Mutating a nanobody against a Holospora methyltransferase

The target was methylated-DNA--[protein]-cysteine S-methyltransferase from Holospora.

Target sequence: MNSVFDLNKIFLHSDKISDEGVYRQSLKASWIDTKLGPMIAISDETNLYLLEFADGKGLKRKIERLKRATKAVIIQKSTALIESVALELEFYFDRKIRQFMTPLHFLGSLFQNLVYEELMRIPYGQTRNYKAQASALGKSKAYRAVANANAANQFSIIVPCHRVINSNGALGGYSGGITRKQWLINHERCHV

Starting nanobody, numbered sequentially along the chain: QVQLVESGGGLVQAGGSLRLACIASGRRVSRLNRAWFRQAPGKEREFVAAISSSDGKTYYGESVKGRFTISRDNAKNTVYLQMNRLKPEDTAVYFCAASPPPAGFLRDERYIYFWGQGTQVTVSS

The predicted pose of the binder on its target:
Amino acid sequence: MNSVFDLNKIFLHSDKISDEGVYRQSLKASWIDTKLGPMIAISDETNLYLLEFADGKGLKRKIERLKRATKAVIIQKSTALIESVALELEFYFDRKIRQFMTPLHFLGSLFQNLVYEELMRIPYGQTRNYKAQASALGKSKAYRAVANANAANQFSIIVPCHRVINSNGALGGYSGGITRKQWLINHERCHV
Amino acid sequence: QVQLVESGGGLVQAGGSLRLACIASGRRVSRLNRAWFRQAPGKEREFVAAISSSDGKTYYGESVKGRFTISRDNAKNTVYLQMNRLKPEDTAVYFCAASPPPAGFLRDERYIYFWGQGTQVTVSS
Repeated sequence: MNSVFDLNKIFLHSDKISDEGVYRQSLKASWIDTKLGPMIAISDETNLYLLEFADGKGLKRKIERLKRATKAVIIQKSTALIESVALELEFYFDRKIRQFMTPLHFLGSLFQNLVYEELMRIPYGQTRNYKAQASALGKSKAYRAVANANAANQFSIIVPCHRVINSNGALGGYSGGITRKQWLINHERCHV
Repeated sequence: QVQLVESGGGLVQAGGSLRLACIASGRRVSRLNRAWFRQAPGKEREFVAAISSSDGKTYYGESVKGRFTISRDNAKNTVYLQMNRLKPEDTAVYFCAASPPPAGFLRDERYIYFWGQGTQVTVSS
């Protein structure tokens, strides 16, 4: 179940932090209202671990993977990093910035992280197709695996998987939905 | 557009004091963390001080700690740098900075989105 209401059941209450903090890392989660709808952000004091649309496809799976990989409890509370990315998103939607500086913590496999590094090389206002993305990685026949890595992206908007489309010009999939993907592509093209 | 305008620079005798001001204008400037950097002739730009927009926590470079004080007037979107016991090595162009990342990260200028034009401070011996 991927509704916004179900996500609140995953997080620990902030008043229980002392017992959980003794034996585990804690990550903090908070909602960010955006022009494209609410997003959930998860961070520690130094890095962002997740940024995704609240109704995004696969969000629950991404959070469970995050919890498994970090061995952390997730507490509903904002951080300075979450405030930072919220403000960066406001400037991005106002067309005042083109890139994000909030530090990111990648949890992906070696291959996935190479895909995300290549995504971040796609300039603002441009797109690539999946075959070109795979070719840039020296893996020209592995475009299905590249598409799967794009779908596992921890950081919607910031790691710009919305900039990758099918070779015929069709949008392909997007965790936040095709309407948001088209909006983001148009947004960046109108600002270039 | 976020704009930052410094003022208060000038010539001062060693041991003296100056107060720099930086007025921010534009969208969302009250939420930006603020910092000062300086660049002496022939040297790399160096961190001086930063202040958090949310809790007012301050950070200082080692060479100015105890002599300089950063403060913020939220009503005017202005930050100040009070510089006391000035030394000739404090001579530099002082730059106001503003950015979304937390103030502790602003020691590293790679995290700075917005810069002022700079104001000259000259400390004579």

All structures and binding effects described here were predicted by computer, and none was measured in a laboratory.

The first variant put asparagine in place of the nanobody's Pro101, a CDR3 residue that only grazed target Ser84 and Met101. Predicted binding was improved, and this variant became the parent, the design on which further mutations were made. Asn101 hydrogen-bonded to target Ser84 and Glu88, and neighboring Pro102 gained packing against Ser84, although some nanobody contacts with target Leu87 and Phe91 were lost. The amide probably helped by reaching polar groups that proline cannot bond with.

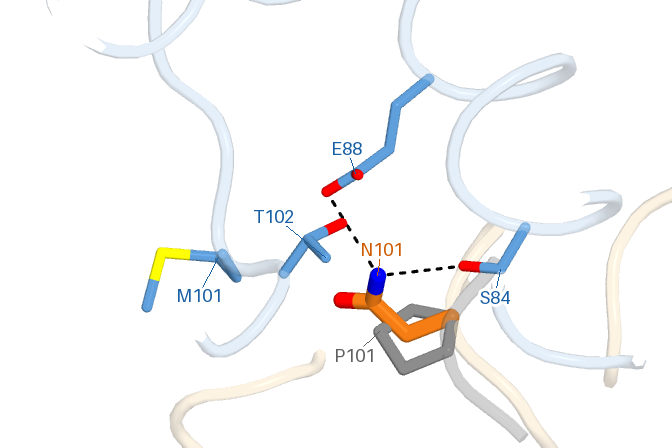
Asparagine (orange) in place of Pro101 (gray), with target Ser84, Glu88, Met101 and Thr102 in blue. These views use one predicted model apiece and draw its polar contacts as dashes; some don't hold up in repeat predictions, and the text doesn't count them.

Alanine was tried in place of Ser52, a CDR2 residue with no steady target contact. Predicted binding was unchanged, and the parent was kept. Alanine made no steady contact either, so the hydroxyl seemed to matter little.

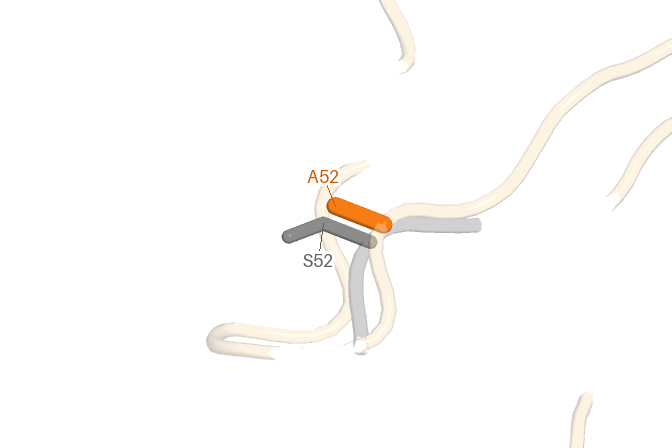
Alanine in place of Ser52, with no target residue near enough to show.

Next came glycine in place of Arg28 in CDR1, which had packed against target Glu90 and Phe91 and formed salt bridges with Glu90 and Asp94. The mutation was predicted to stabilize the complex and was carried forward. Gly28 merely brushed Phe91, so the contacts do not explain the gain. Exposed salt bridges often contribute little, and glycine may have let the loop relax.

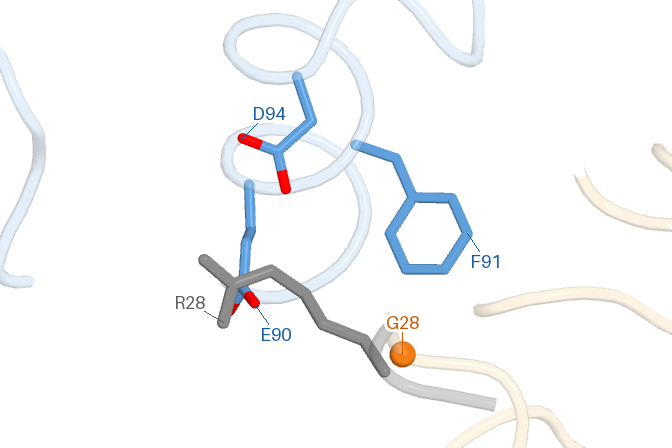
Glycine in place of Arg28, beside target Glu90, Phe91 and Asp94.

Histidine was placed at Tyr113 in CDR3. The tyrosine had hydrogen-bonded to target Glu88 and the Met101 backbone while packing against Glu88, Ile97 and Met101. The mutation was computed to be neutral and was not adopted. Histidine gave up the backbone bond but kept the Glu88 bond and the packing, suggesting that a smaller polar ring could do much the same job.

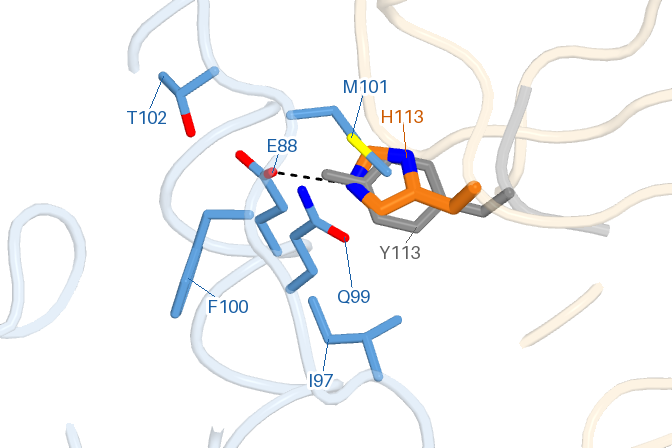
Histidine in place of Tyr113, among target Glu88, Ile97, Phe100 and Met101.

Phenylalanine then took the place of Leu32, a CDR1 residue resting against target Phe91. Predicted binding was sharply reduced, and the parent stayed. The new ring still met Phe91, but the nanobody's Phe105 lost target Leu81 and its Phe114 lost target Ile97. The extra bulk may have disturbed the seating of CDR3.

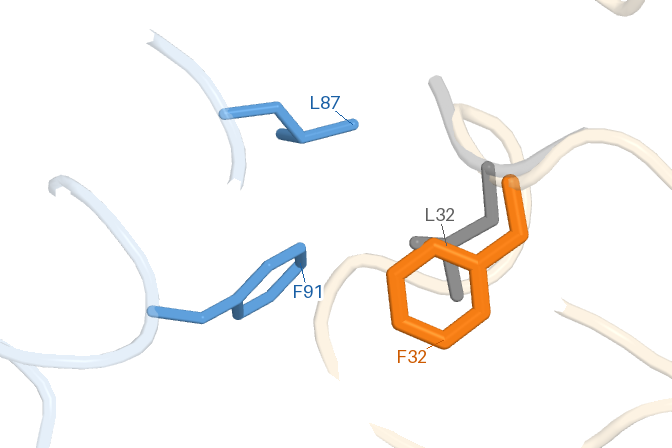
Phenylalanine in place of Leu32, near target Leu87 and Phe91.

Another variant put proline in place of the same Leu32, again changing a partner of target Phe91. It was computed to be strongly unfavorable and was dropped. Proline still packed on Phe91, so lost contact was not the explanation. Its short ring and restricted backbone may have fitted poorly where leucine fitted well.

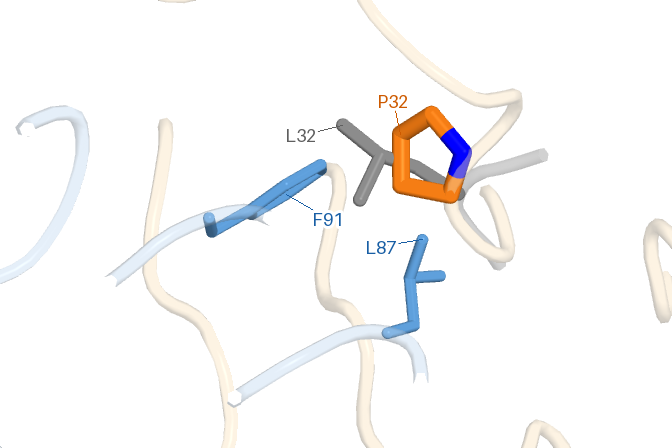
Proline in place of Leu32, near target Leu87 and Phe91.

Glycine was introduced in place of Pro102 in CDR3, which had lain against Ala80, Leu81 and Ser84 on a target helix. This was predicted to destabilize the complex severely, and Pro102 was retained. The variant could not be placed reliably on the target. Glycine removes both a nonpolar surface and a backbone restraint, and either loss could have been responsible.

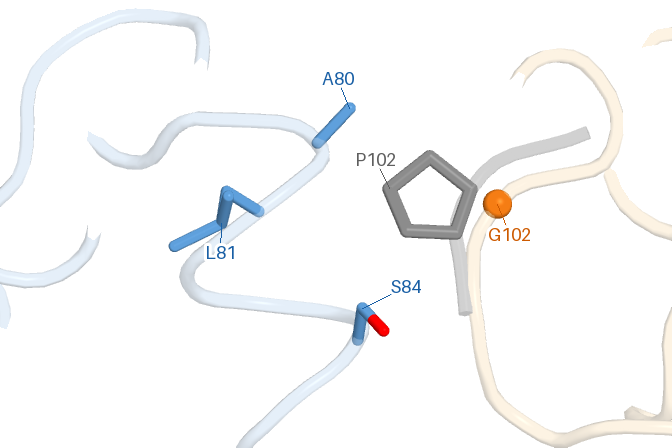
Glycine in place of Pro102, beside target Ala80, Leu81 and Ser84.

Leucine was tested in place of Arg27, a CDR1 residue in only glancing contact with target Phe91, Asp94 and Lys96. Predicted binding was reduced, so arginine stayed. The backbone of Leu27 hydrogen-bonded to Lys96, which does not account for the decline. Losing a positive charge near acidic Asp94 was one possible cause.

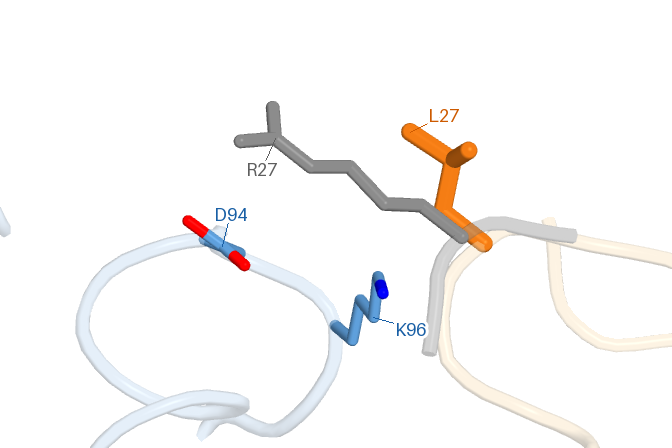
Leucine in place of Arg27, near target Asp94 and Lys96.

Leucine also went in place of Ile112, a CDR3 residue that just reached target Met101. The swap left predicted binding unchanged and was not kept. Leucine made the same faint contact, as might be expected of a similar side chain at the margin of an interface.

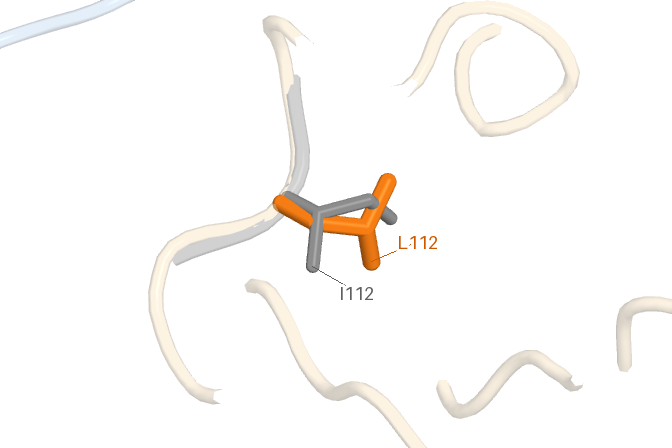
Leucine in place of Ile112, with no target residue near enough to show.

One variant combined tyrosine in place of Gly28, methionine in place of Pro102 and valine in place of Tyr111. In the parent, Gly28 brushed target Phe91, Pro102 covered Ala80, Leu81 and Ser84, and Tyr111 of CDR3 packed against target Met101 and Pro103. The set was computed to be highly unfavorable and was discarded. No trustworthy binding position emerged. Losing Pro102 was a plausible contributor, given the glycine result, but the three effects could not be separated.

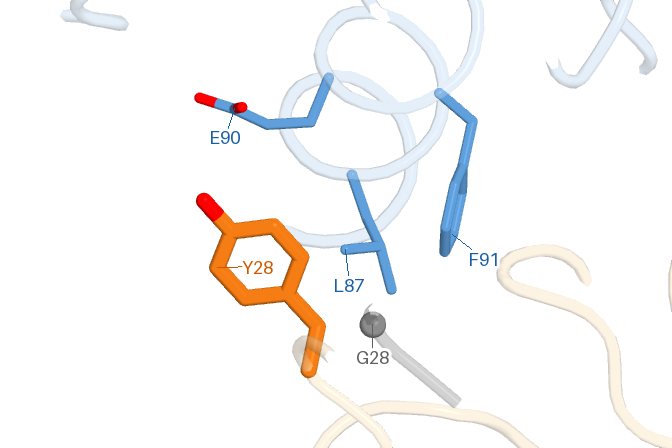
Tyrosine in place of Gly28, near target Leu87, Glu90 and Phe91.

The next combination was aspartate in place of Arg31, isoleucine in place of Pro100 and phenylalanine in place of Tyr113. Arg31 of CDR1 had packed on target Leu87 and formed a salt bridge with Glu90. Pro100 of CDR3 had packed on Leu87 and Glu88, with its backbone bonded to Ser84, and Tyr113 had bonded to Glu88 and the Met101 backbone. Predicted binding was greatly reduced, and the parent stood. The geometry of the complex was uncertain. Aspartate could repel Glu90, isoleucine could reshape the loop, and phenylalanine lacks tyrosine's bonding hydroxyl, but no single cause was isolated.

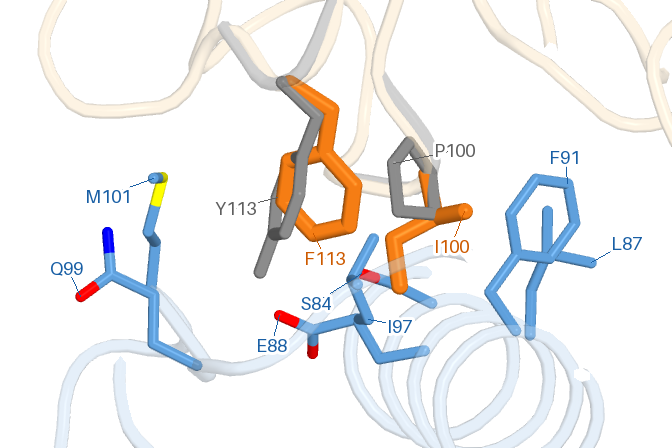
Phenylalanine in place of Tyr113 and isoleucine in place of Pro100, overlaid on the parent's pose near target Ser84, Leu87, Glu88, Ile97 and Met101.

Phenylalanine was put in place of Arg110, a CDR3 residue that skimmed target Met101. No real change in binding was predicted, and arginine remained. The ring did pack against Met101, but this added nonpolar contact apparently offered no net benefit.

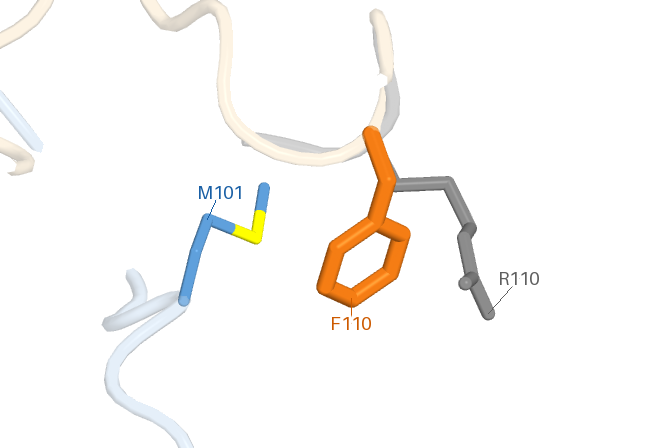
Phenylalanine in place of Arg110, beside target Met101.

Alanine in place of Arg31, proline in place of Asn101 and histidine in place of Tyr113 were tried together. The old residues had supplied the salt bridge to target Glu90, hydrogen bonds to Ser84 and Glu88, and packing on Leu87, Ile97 and Met101. The variant was predicted to destabilize the complex greatly and was set aside. It had no dependable docked structure. Since histidine alone had been tolerated, the likelier causes were removing the salt bridge and undoing the earlier asparagine gain.

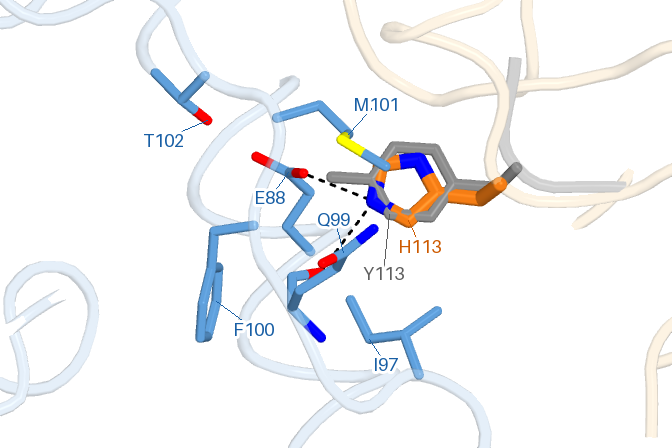
Histidine in place of Tyr113, with target Glu88, Ile97, Phe100 and Met101.

Valine was then tried alone in place of Tyr113, the ring lying against target Glu88, Ile97 and Met101. Predicted binding fell steeply, and tyrosine was kept. Valine scarcely reached Ile97 and made neither hydrogen bond, while the nanobody's Phe114 also lost Ile97. Together with the histidine result, this suggested that the site needed a ring's reach and a polar group for Glu88.

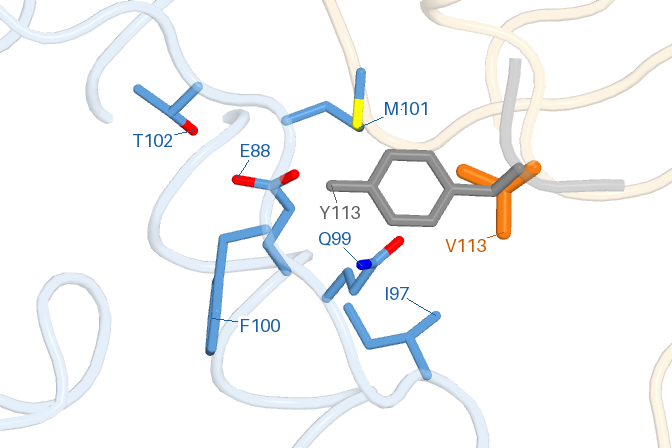
Valine in place of Tyr113, near target Glu88, Ile97 and Met101.

Three CDR3 mutations came together: leucine in place of Asn101, isoleucine in place of Tyr111 and tryptophan in place of Phe114. Asn101 had bonded to target Ser84 and Glu88, Tyr111 had packed on Met101 and Pro103, and Phe114 on Phe91 and Ile97. The combination was computed to be neutral, leaving the parent as it was. Leu101 packed against target Glu88, Met101 and Thr102, Ile111 kept only Met101, and Trp114 added Lys96. New packing may have offset the lost hydrogen bonds and Pro103 contact.

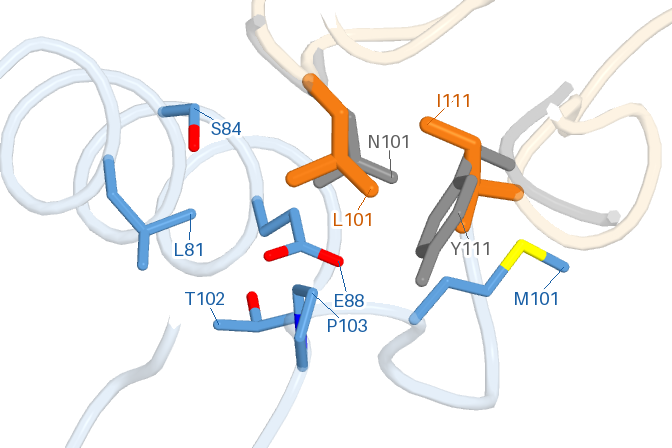
Leucine in place of Asn101 and isoleucine in place of Tyr111, near target Ser84, Glu88, Met101 and Pro103.

Another variant carried lysine in place of Arg34, leucine in place of Asn101 and histidine in place of Tyr113. Arg34 of CDR1 had no steady target contact, whereas Asn101 and Tyr113 both bonded to target Glu88 and also to Ser84 and the Met101 backbone, respectively. This set was computed to be favorable and became the new parent. Lys34 made no steady contact, and Leu101 packed on target Glu88 and Met101. His113 kept the Glu88 bond and packed against target Ile97, Phe100 and Met101. Leucine and the smaller ring may have fitted well together around Met101, though no one mutation could be credited.

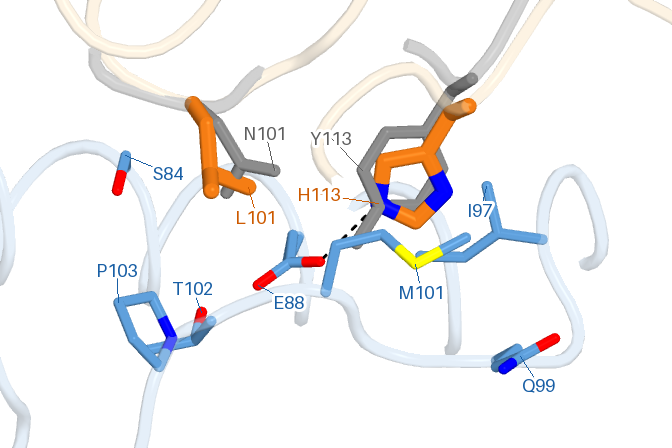
Histidine in place of Tyr113 and leucine in place of Asn101, with target Ser84, Glu88, Ile97 and Met101.

Aspartate was introduced in place of Leu32, which still rested on target Phe91. The mutation was predicted to destabilize the complex strongly and was rejected. The nanobody adopted a different pose, with Asp32 making no steady contact. A carboxylate was probably a poor match for the nonpolar ring of Phe91.

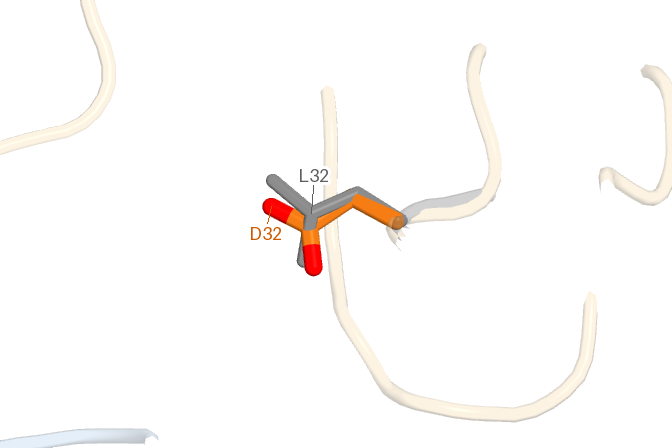
Aspartate in place of Leu32, with the parent overlaid on the variant's pose and no target residue near enough to show.

The best design carried Gly28, Lys34, Leu101 and His113. Its interface was modelled with confidence, and its predicted binding was greatly improved over the start.

Final nanobody: QVQLVESGGGLVQAGGSLRLACIASGRGVSRLNKAWFRQAPGKEREFVAAISSSDGKTYYGESVKGRFTISRDNAKNTVYLQMNRLKPEDTAVYFCAASPLPAGFLRDERYIHFWGQGTQVTVSS

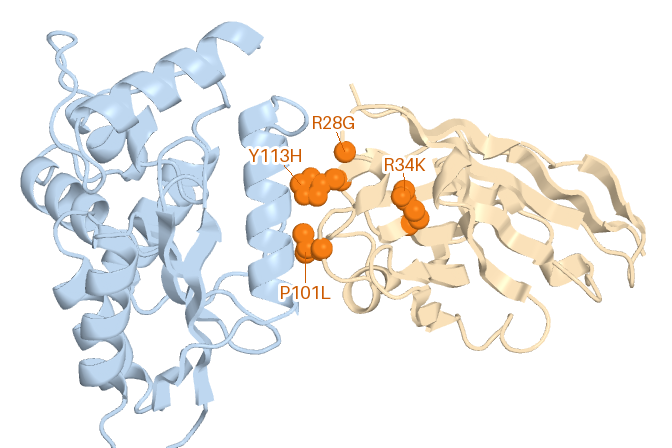
The final complex, with the target in pale blue, the nanobody in pale orange and its mutated side chains as orange spheres.

The predictions favor a nanobody that covers the target's helical surface from Ala80 to Phe91 and the loop from Ile97 to Pro103. They favor leucine at nanobody position 32 against target Phe91, proline at 102 against Ala80, Leu81 and Ser84, and a hydrogen-bonding ring, tyrosine or histidine, at 113 for Glu88. Position 101 can offer either asparagine's hydrogen bonds or, in the combinations tried, leucine's packing. Glycine is preferred to arginine at 28, and arginine to leucine at 27.

The modelled interface also uses the nanobody's Arg31 opposite target Glu90 and nonpolar packing from its Pro100, Phe105, Tyr111 and Phe114, although none of these was mutated alone. The mutations at 52, 110 and 112 made little difference. The predictions argue against a bulkier, more rigid or acidic residue at 32, against giving up proline at 102, and against a short nonpolar side chain at 113.